# Edits to a minibinder against a DUF551 domain-containing protein

Target, a DUF551 domain-containing protein: MTVINPIGYIKPERDPSGYWVHPDVPCLESNQEIEQWCDENNLECQAVYCQSDIDNFHPLWFSYFEEGDTNISAWEPTKPDGDGWFIAWIADNEDGPICMWVRPKNL

Starting binder: VKYKNVFFDHPELQELAVRRGADAKSVYERRIAIAQAKLRLIEEFDDLTPEQFEENREFTLRMLRLHQRRLAAQ

Predicted starting complex, target first:
Amino acid sequence: MTVINPIGYIKPERDPSGYWVHPDVPCLESNQEIEQWCDENNLECQAVYCQSDIDNFHPLWFSYFEEGDTNISAWEPTKPDGDGWFIAWIADNEDGPICMWVRPKNL
Amino acid sequence: VKYKNVFFDHPELQELAVRRGADAKSVYERRIAIAQAKLRLIEEFDDLTPEQFEENREFTLRMLRLHQRRLAAQ
């Protein structure tokens, strides 16, 4: 069996506004592209949406969602249940801030 | 309350999401179009609970206004 160099954990180095993309993640622009990438890399992928992850008193409800400030450094995305999850990206799209958690599928 | 994205794999929304330009105006114009399509499409879904309908509609309205403000600031 040939050893493959799969995407692995890297400690996120979030920029001053709180965004980060794992260096081994390509440009993915649709849910279909994300699903294909997860399948091709044998990853379980779980999106966490900032709007659903924070409570109504979180400062980002005002700064991001009401005022349009793009800084999300105050957001600490909730890790999904189970072992082995690491962040593939923290980004902004049409649904607001999103954190993609990934882990290798068990064989 | 968890957000359930009822639009996840809708074909019209996936077609709208296809990148056409990378400049900020093009990005926010595309995001506005997606949000507007979501607001039209959700009225045609007939299998949503009232909670799913309200959550997705309010989420989408908030994003639409946000994208409109960001476009206007360009």

Nothing here was measured in a laboratory; every structure and outcome is a computed prediction.

1. Following His67Asn + Arg70Glu in binder helix 3, the complex is predicted to be far less stable, and the starting design remains the parent sequence, meaning the best so far. His67 hydrogen-bonds to the backbone of target Glu94, while Arg70 packs against target Tyr64, bonds to the Gly68 backbone and forms a salt bridge with Asp92. The variant has no reliable pose, plausibly because glutamate repels Asp92, although either edit could be responsible.

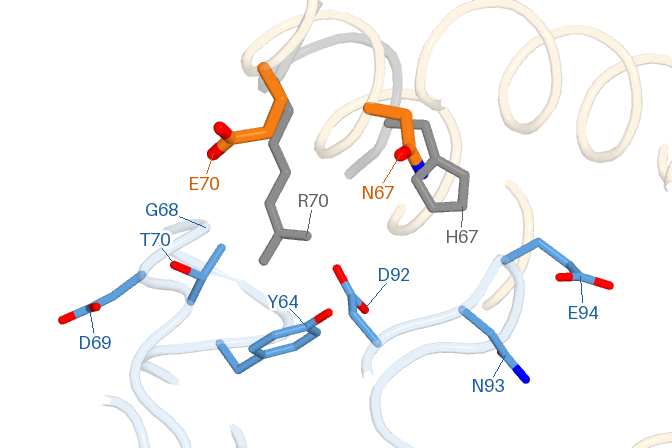
His67Asn + Arg70Glu near target Tyr64, Asp92 and Glu94, with old side chains gray, new ones orange and target residues blue. Dashes in these pictures mark polar contacts in a single prediction; only those that persist from model to model count as bonds in the text.

2. Where Phe8Tyr + Arg19Gly + Arg62His is made, predicted affinity slips, and the parent sequence stands. Tyr8, in the N-terminal loop, adds a hydrogen bond to target Glu35 but loses one to target Asn31. Gly19 gives up helix 1's salt bridge to target Glu29. In helix 3, His62 trades arginine's contacts with target Gln51, Trp61 and Phe65 for a bond to the Phe65 backbone. The losses seem to outweigh the gains.

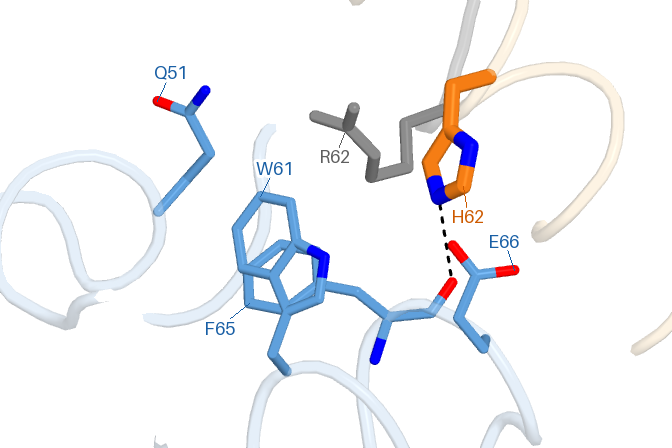
Arg62His with target Gln51, Trp61 and Phe65.

3. When Arg31Asp is introduced into helix 2, modelled binding is weakened, and the edit is dropped. Arg31 forms a salt bridge and a hydrogen bond with target Asp92 and lies against Asn93 and Glu94. The shorter aspartate reaches only Glu94, where like charges probably repel.

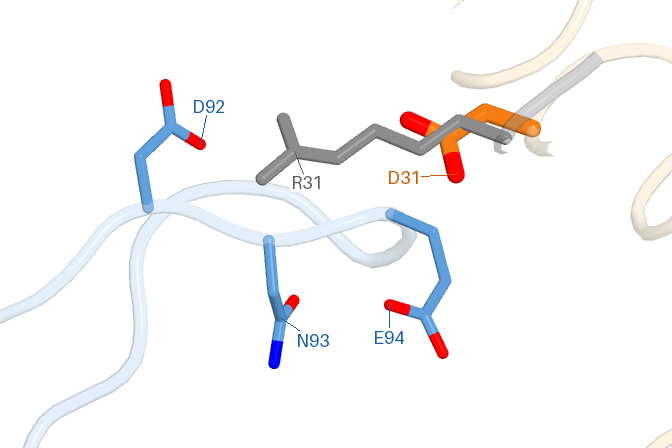
Arg31Asp with target Asp92, Asn93 and Glu94.

4. If the binder takes on Lys2Arg + Lys38Arg + Met63Arg, its predicted engagement is severely impaired, so none is kept. Loop residue Lys2 has no steady contact, Lys38 in helix 2 pairs with target Asp95, and Met63 in helix 3 rests on target Phe65, Asp95 and Gly96. The variant cannot be placed reliably. A bulky, charged residue at 63 may fit poorly, but that edit is not isolated.

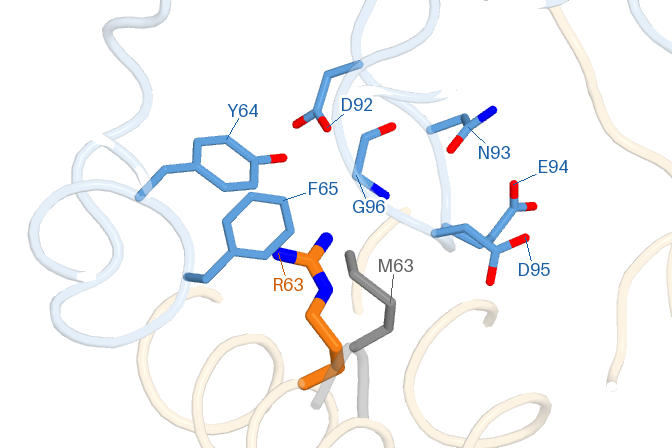
Met63Arg with target Phe65, Asp95 and Gly96.

5. When Arg31Gly is applied, contact with the target is expected to weaken sharply, and the edit is discarded. No dependable pose emerges. Glycine leaves no side chain to cover target Asp92, Asn93 and Glu94, and may also loosen helix 2.

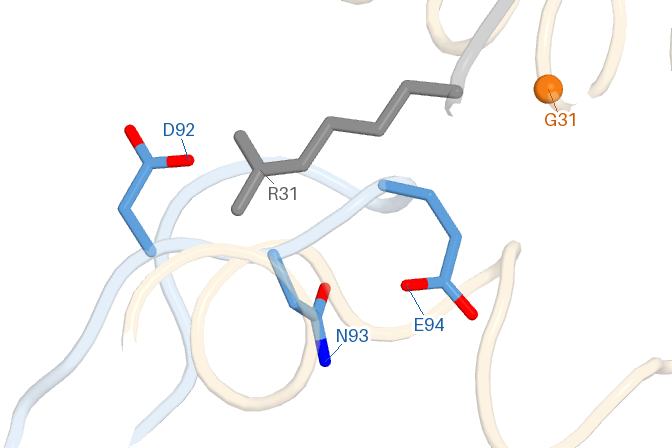
Arg31Gly overlaid on the earlier pose, with target Asp92, Asn93 and Glu94.

6. The Tyr3Pro + Met63Asp variant's computed affinity is far lower than that of the parent sequence, which stays. Its binding position is uncertain. Proline removes the loop's aromatic ring from target Tyr49 and Ser52, while Asp63 would put a negative charge beside target Asp95. Either could explain the decline.

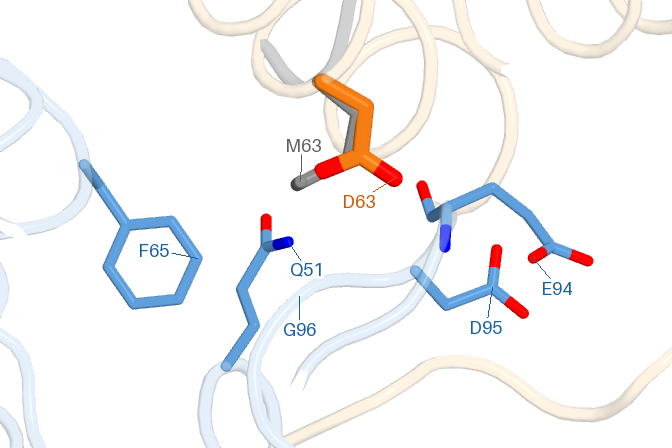
Met63Asp overlaid on the earlier pose, with target Phe65, Asp95 and Gly96.

7. Following Phe59Tyr + Arg69Asn in helix 3, the modelled complex is less stable, and neither edit is retained. Tyr59 preserves the packing against target Gln51 and Asp95 and adds a hydrogen bond to the Asp95 backbone. Asn69 loses arginine's bonds to the backbone of target Phe65 and Glu66. The added bond does not yield a net gain.

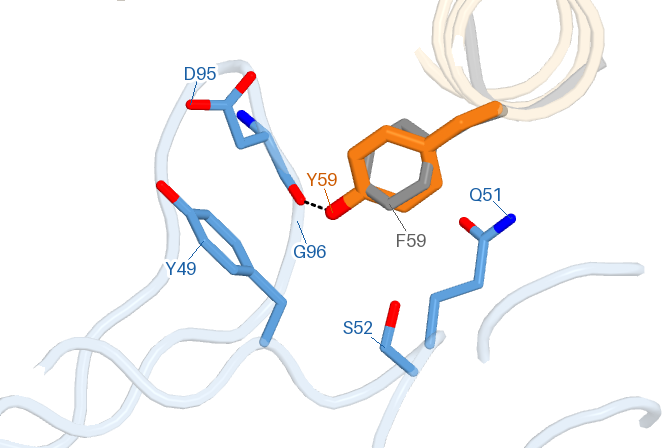
Phe59Tyr with target Gln51 and Asp95.

8. Where Met63Thr + Leu66Ile + Arg69Asn is made in helix 3, predicted affinity is roughly preserved, and the parent sequence is kept. Thr63 contacts only target Asp95, Ile66 lies against target Phe65 where leucine met Tyr64, and Asn69 again has no steady partner. Binder Arg31, Ile34 and Phe59 gain contacts, while Arg62 and Arg70 each lose a hydrogen bond. Arg69 thus appears dispensable in this combination.

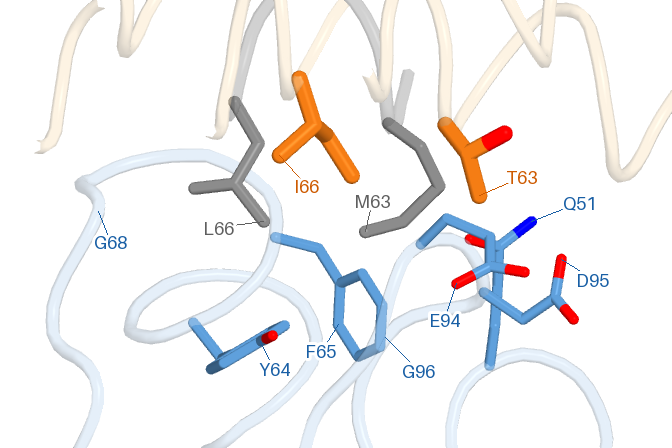
Met63Thr + Leu66Ile with target Tyr64, Phe65 and Asp95.

9. When Phe8Arg + Arg31Gln is introduced, computed binding is greatly weakened, and both edits are dropped. The variant finds no convincing pose. It removes the loop's ring from target Asn31 and Glu35, and puts a shorter, neutral side chain opposite target Asp92, Asn93 and Glu94. The earlier single edits at binder position 31 make glutamine a plausible cause.

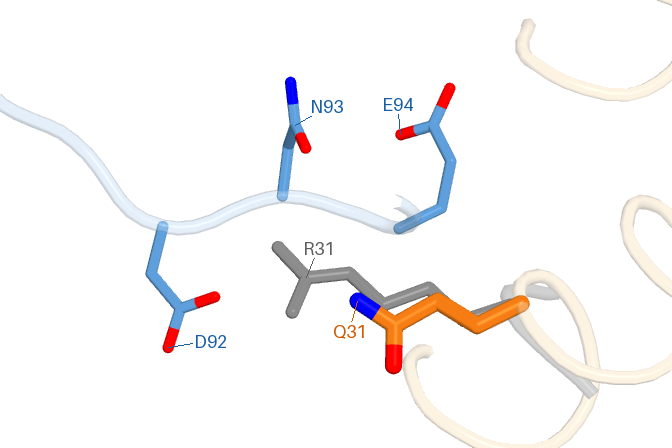
Arg31Gln with target Asp92, Asn93 and Glu94.

10. If the binder takes on Phe8Gln + Arg31Tyr + Arg62Thr, its predicted engagement is greatly enhanced, and this variant becomes the parent sequence. Gln8 has no steady contact. Tyr31 forgoes the salt bridge to target Asp92 but still packs against Asn93 and Glu94, and binder Ile34 joins it on Glu94. Thr62 keeps the hydrogen bond to target Gln51 and the packing on Phe65, though not on Trp61. No edit can be credited alone, but bulk at position 31 appears to matter more than positive charge.

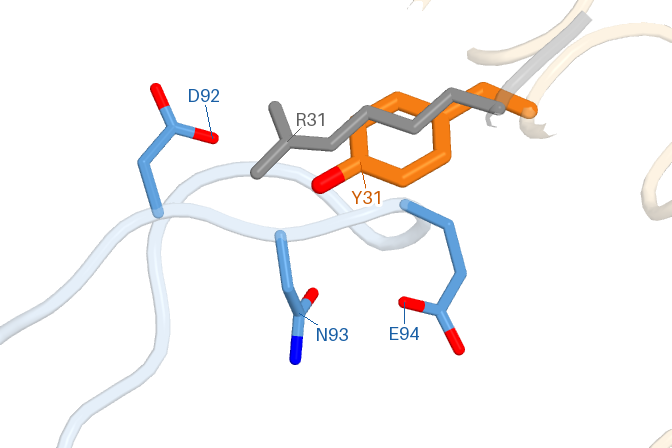
Arg31Tyr with target Asp92, Asn93 and Glu94.

11. When Val18His + Glu58Gln is applied, contact with the target is expected to weaken, so the parent sequence is unchanged. In helix 1, His18 grazes target Ser30, where valine had no steady partner. In helix 3, Gln58 loses a marginal contact with target Gln51. These small differences do not explain the result.

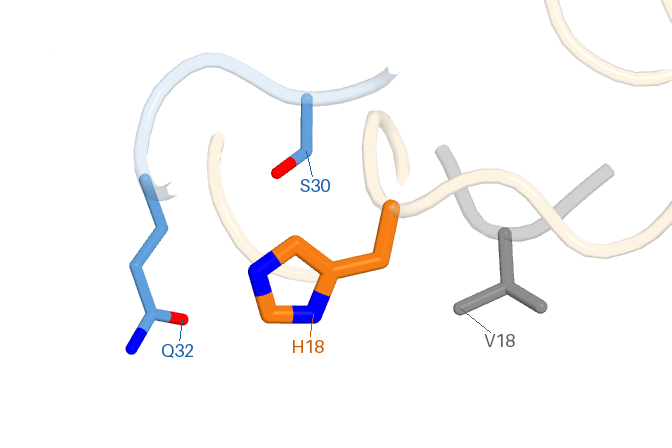
Val18His with target Ser30 and Gln32.

12. The Tyr3Phe + Met63Val variant's computed affinity is higher than that of the parent sequence, and both edits are carried forward. Phe3 packs against target Tyr49 and Ser52 as tyrosine did, suggesting that the hydroxyl is unnecessary. The compact Val63 keeps contact with target Asp95 but no longer reaches Gly96. The contacts offer no clear reason for the gain.

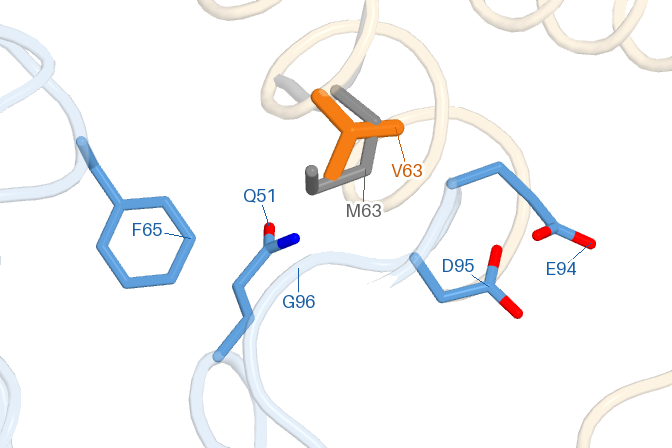
Met63Val with target Phe65, Asp95 and Gly96.

13. Following Ala33Ile in helix 2, the complex is predicted to be more stable, and the edit joins the parent sequence. Neither side chain steadily touches the target, but the pose shifts. Binder Val1 gains a backbone hydrogen bond with target Asn56, and Lys2 bonds to and packs against target Asp53. Binder Phe3 stops packing against target Tyr49 and Ser52, and Asn5 loses its bond to Tyr49. The effect is probably indirect, perhaps through packing within the binder.

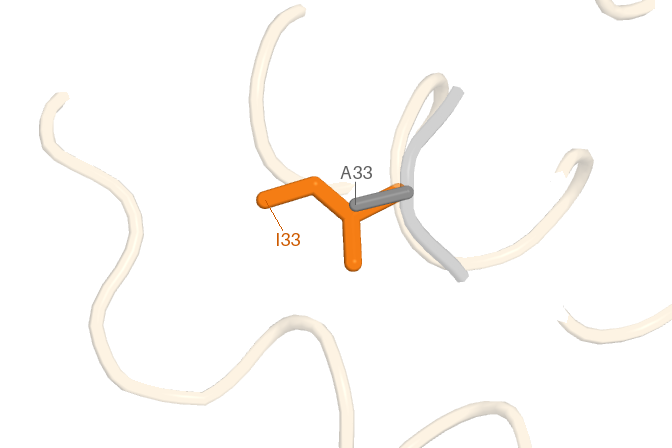
Ala33Ile, with no target residue close enough to be drawn.

14. Where Val63Asn is made, predicted affinity slips, and valine is retained. In the shifted pose, Val63 rests on target Phe65. Asn63 instead hydrogen-bonds to target Gln51 and the Asp95 backbone, and the binder's N-terminal loop returns to its earlier contacts, releasing target Asp53 and Asn56. The new polar bonds apparently do not make up for these losses.

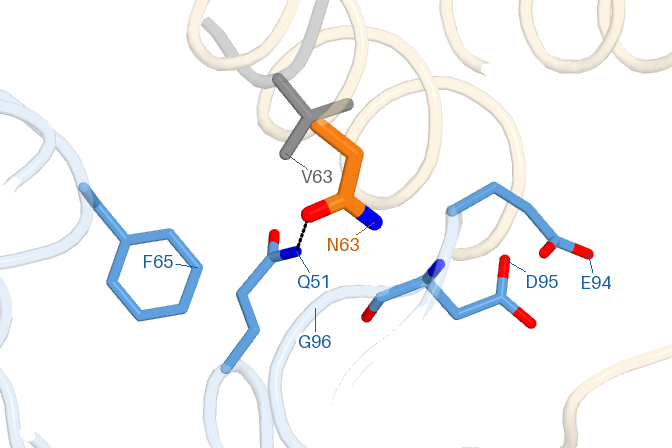
Val63Asn with target Gln51, Phe65 and Asp95.

15. When Val18Lys + Leu66Met is introduced, modelled binding is weakened, and neither edit is kept. Lys18 loses valine's faint contact with target Glu94. Met66 still meets target Tyr64 but exchanges Gly68 for Phe65. The binder's N-terminal loop again reverts to its earlier contacts, which may account for the decline.

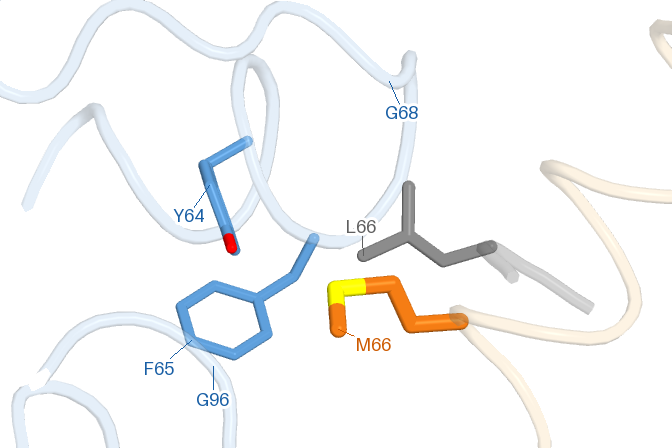
Leu66Met with target Tyr64, Phe65 and Gly68.

16. If the binder takes on Tyr31Asn + Arg69His + Arg70Val, its predicted engagement is severely impaired, and the parent sequence stays. No reliable pose is found. The edits remove Tyr31's ring from target Asn93 and Glu94, Arg69 from the backbone of target Glu66, and Arg70 from target Tyr64 and Asp92. Earlier variants point to positions 31 and 70 as the likelier causes.

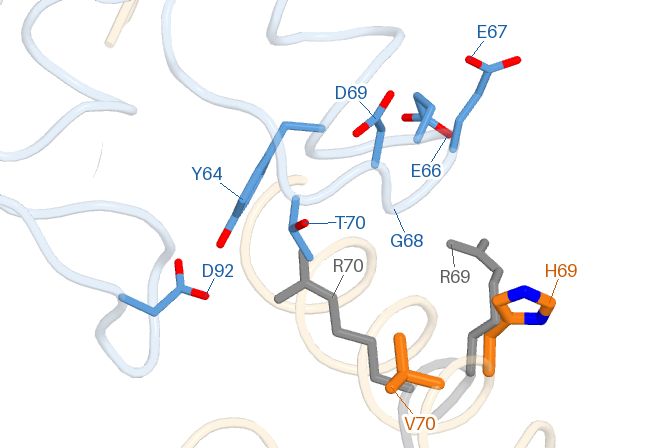
Arg69His + Arg70Val overlaid on the earlier pose, with target Tyr64, Glu66 and Asp92.

The best design is variant 13, carrying Tyr3Phe + Phe8Gln + Arg31Tyr + Ala33Ile + Arg62Thr + Met63Val. It is predicted to bind far better than the starting design, through a confidently modelled interface.

Final binder: VKFKNVFQDHPELQELAVRRGADAKSVYERYIIIAQAKLRLIEEFDDLTPEQFEENREFTLTVLRLHQRRLAAQ

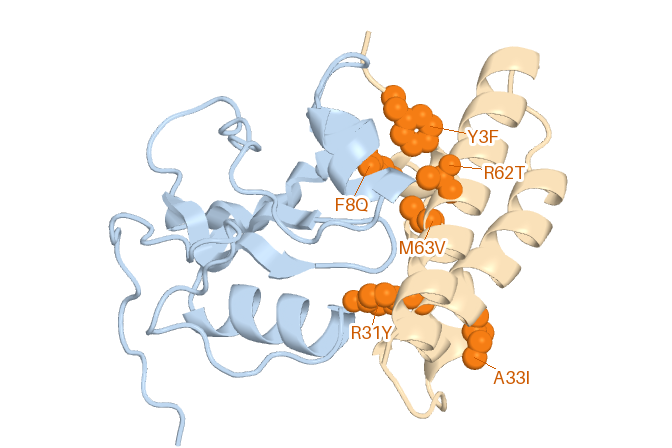
The final complex, with the target pale blue, the binder pale orange and side chains that differ from the start as orange spheres.

The predictions favor a binder that covers two parts of this target. At the acidic stretch from Asp92 to Asp95, they favor a large side chain at binder position 31, supported by Ile34 and a hydrogen bond from His67. Positive charges at binder positions 38 and 70 pair with target Asp95 and Asp92, although neither is tested alone. At the aromatic patch of target Trp61, Tyr64 and Phe65, they favor largely nonpolar packing from binder Phe59, Val63 and Leu66, alongside a compact Thr62. Isoleucine at 33 accompanies a pose in which the binder's first three residues hydrogen-bond to target Ser52, Asp53 and Asn56.

The predictions disfavor small or acidic residues at binder position 31 and asparagine at 63. Less certainly, since these edits come only in combinations, they disfavor a charge at 63 and the loss of Arg70. An extra hydrogen bond is not by itself a sign of better predicted binding.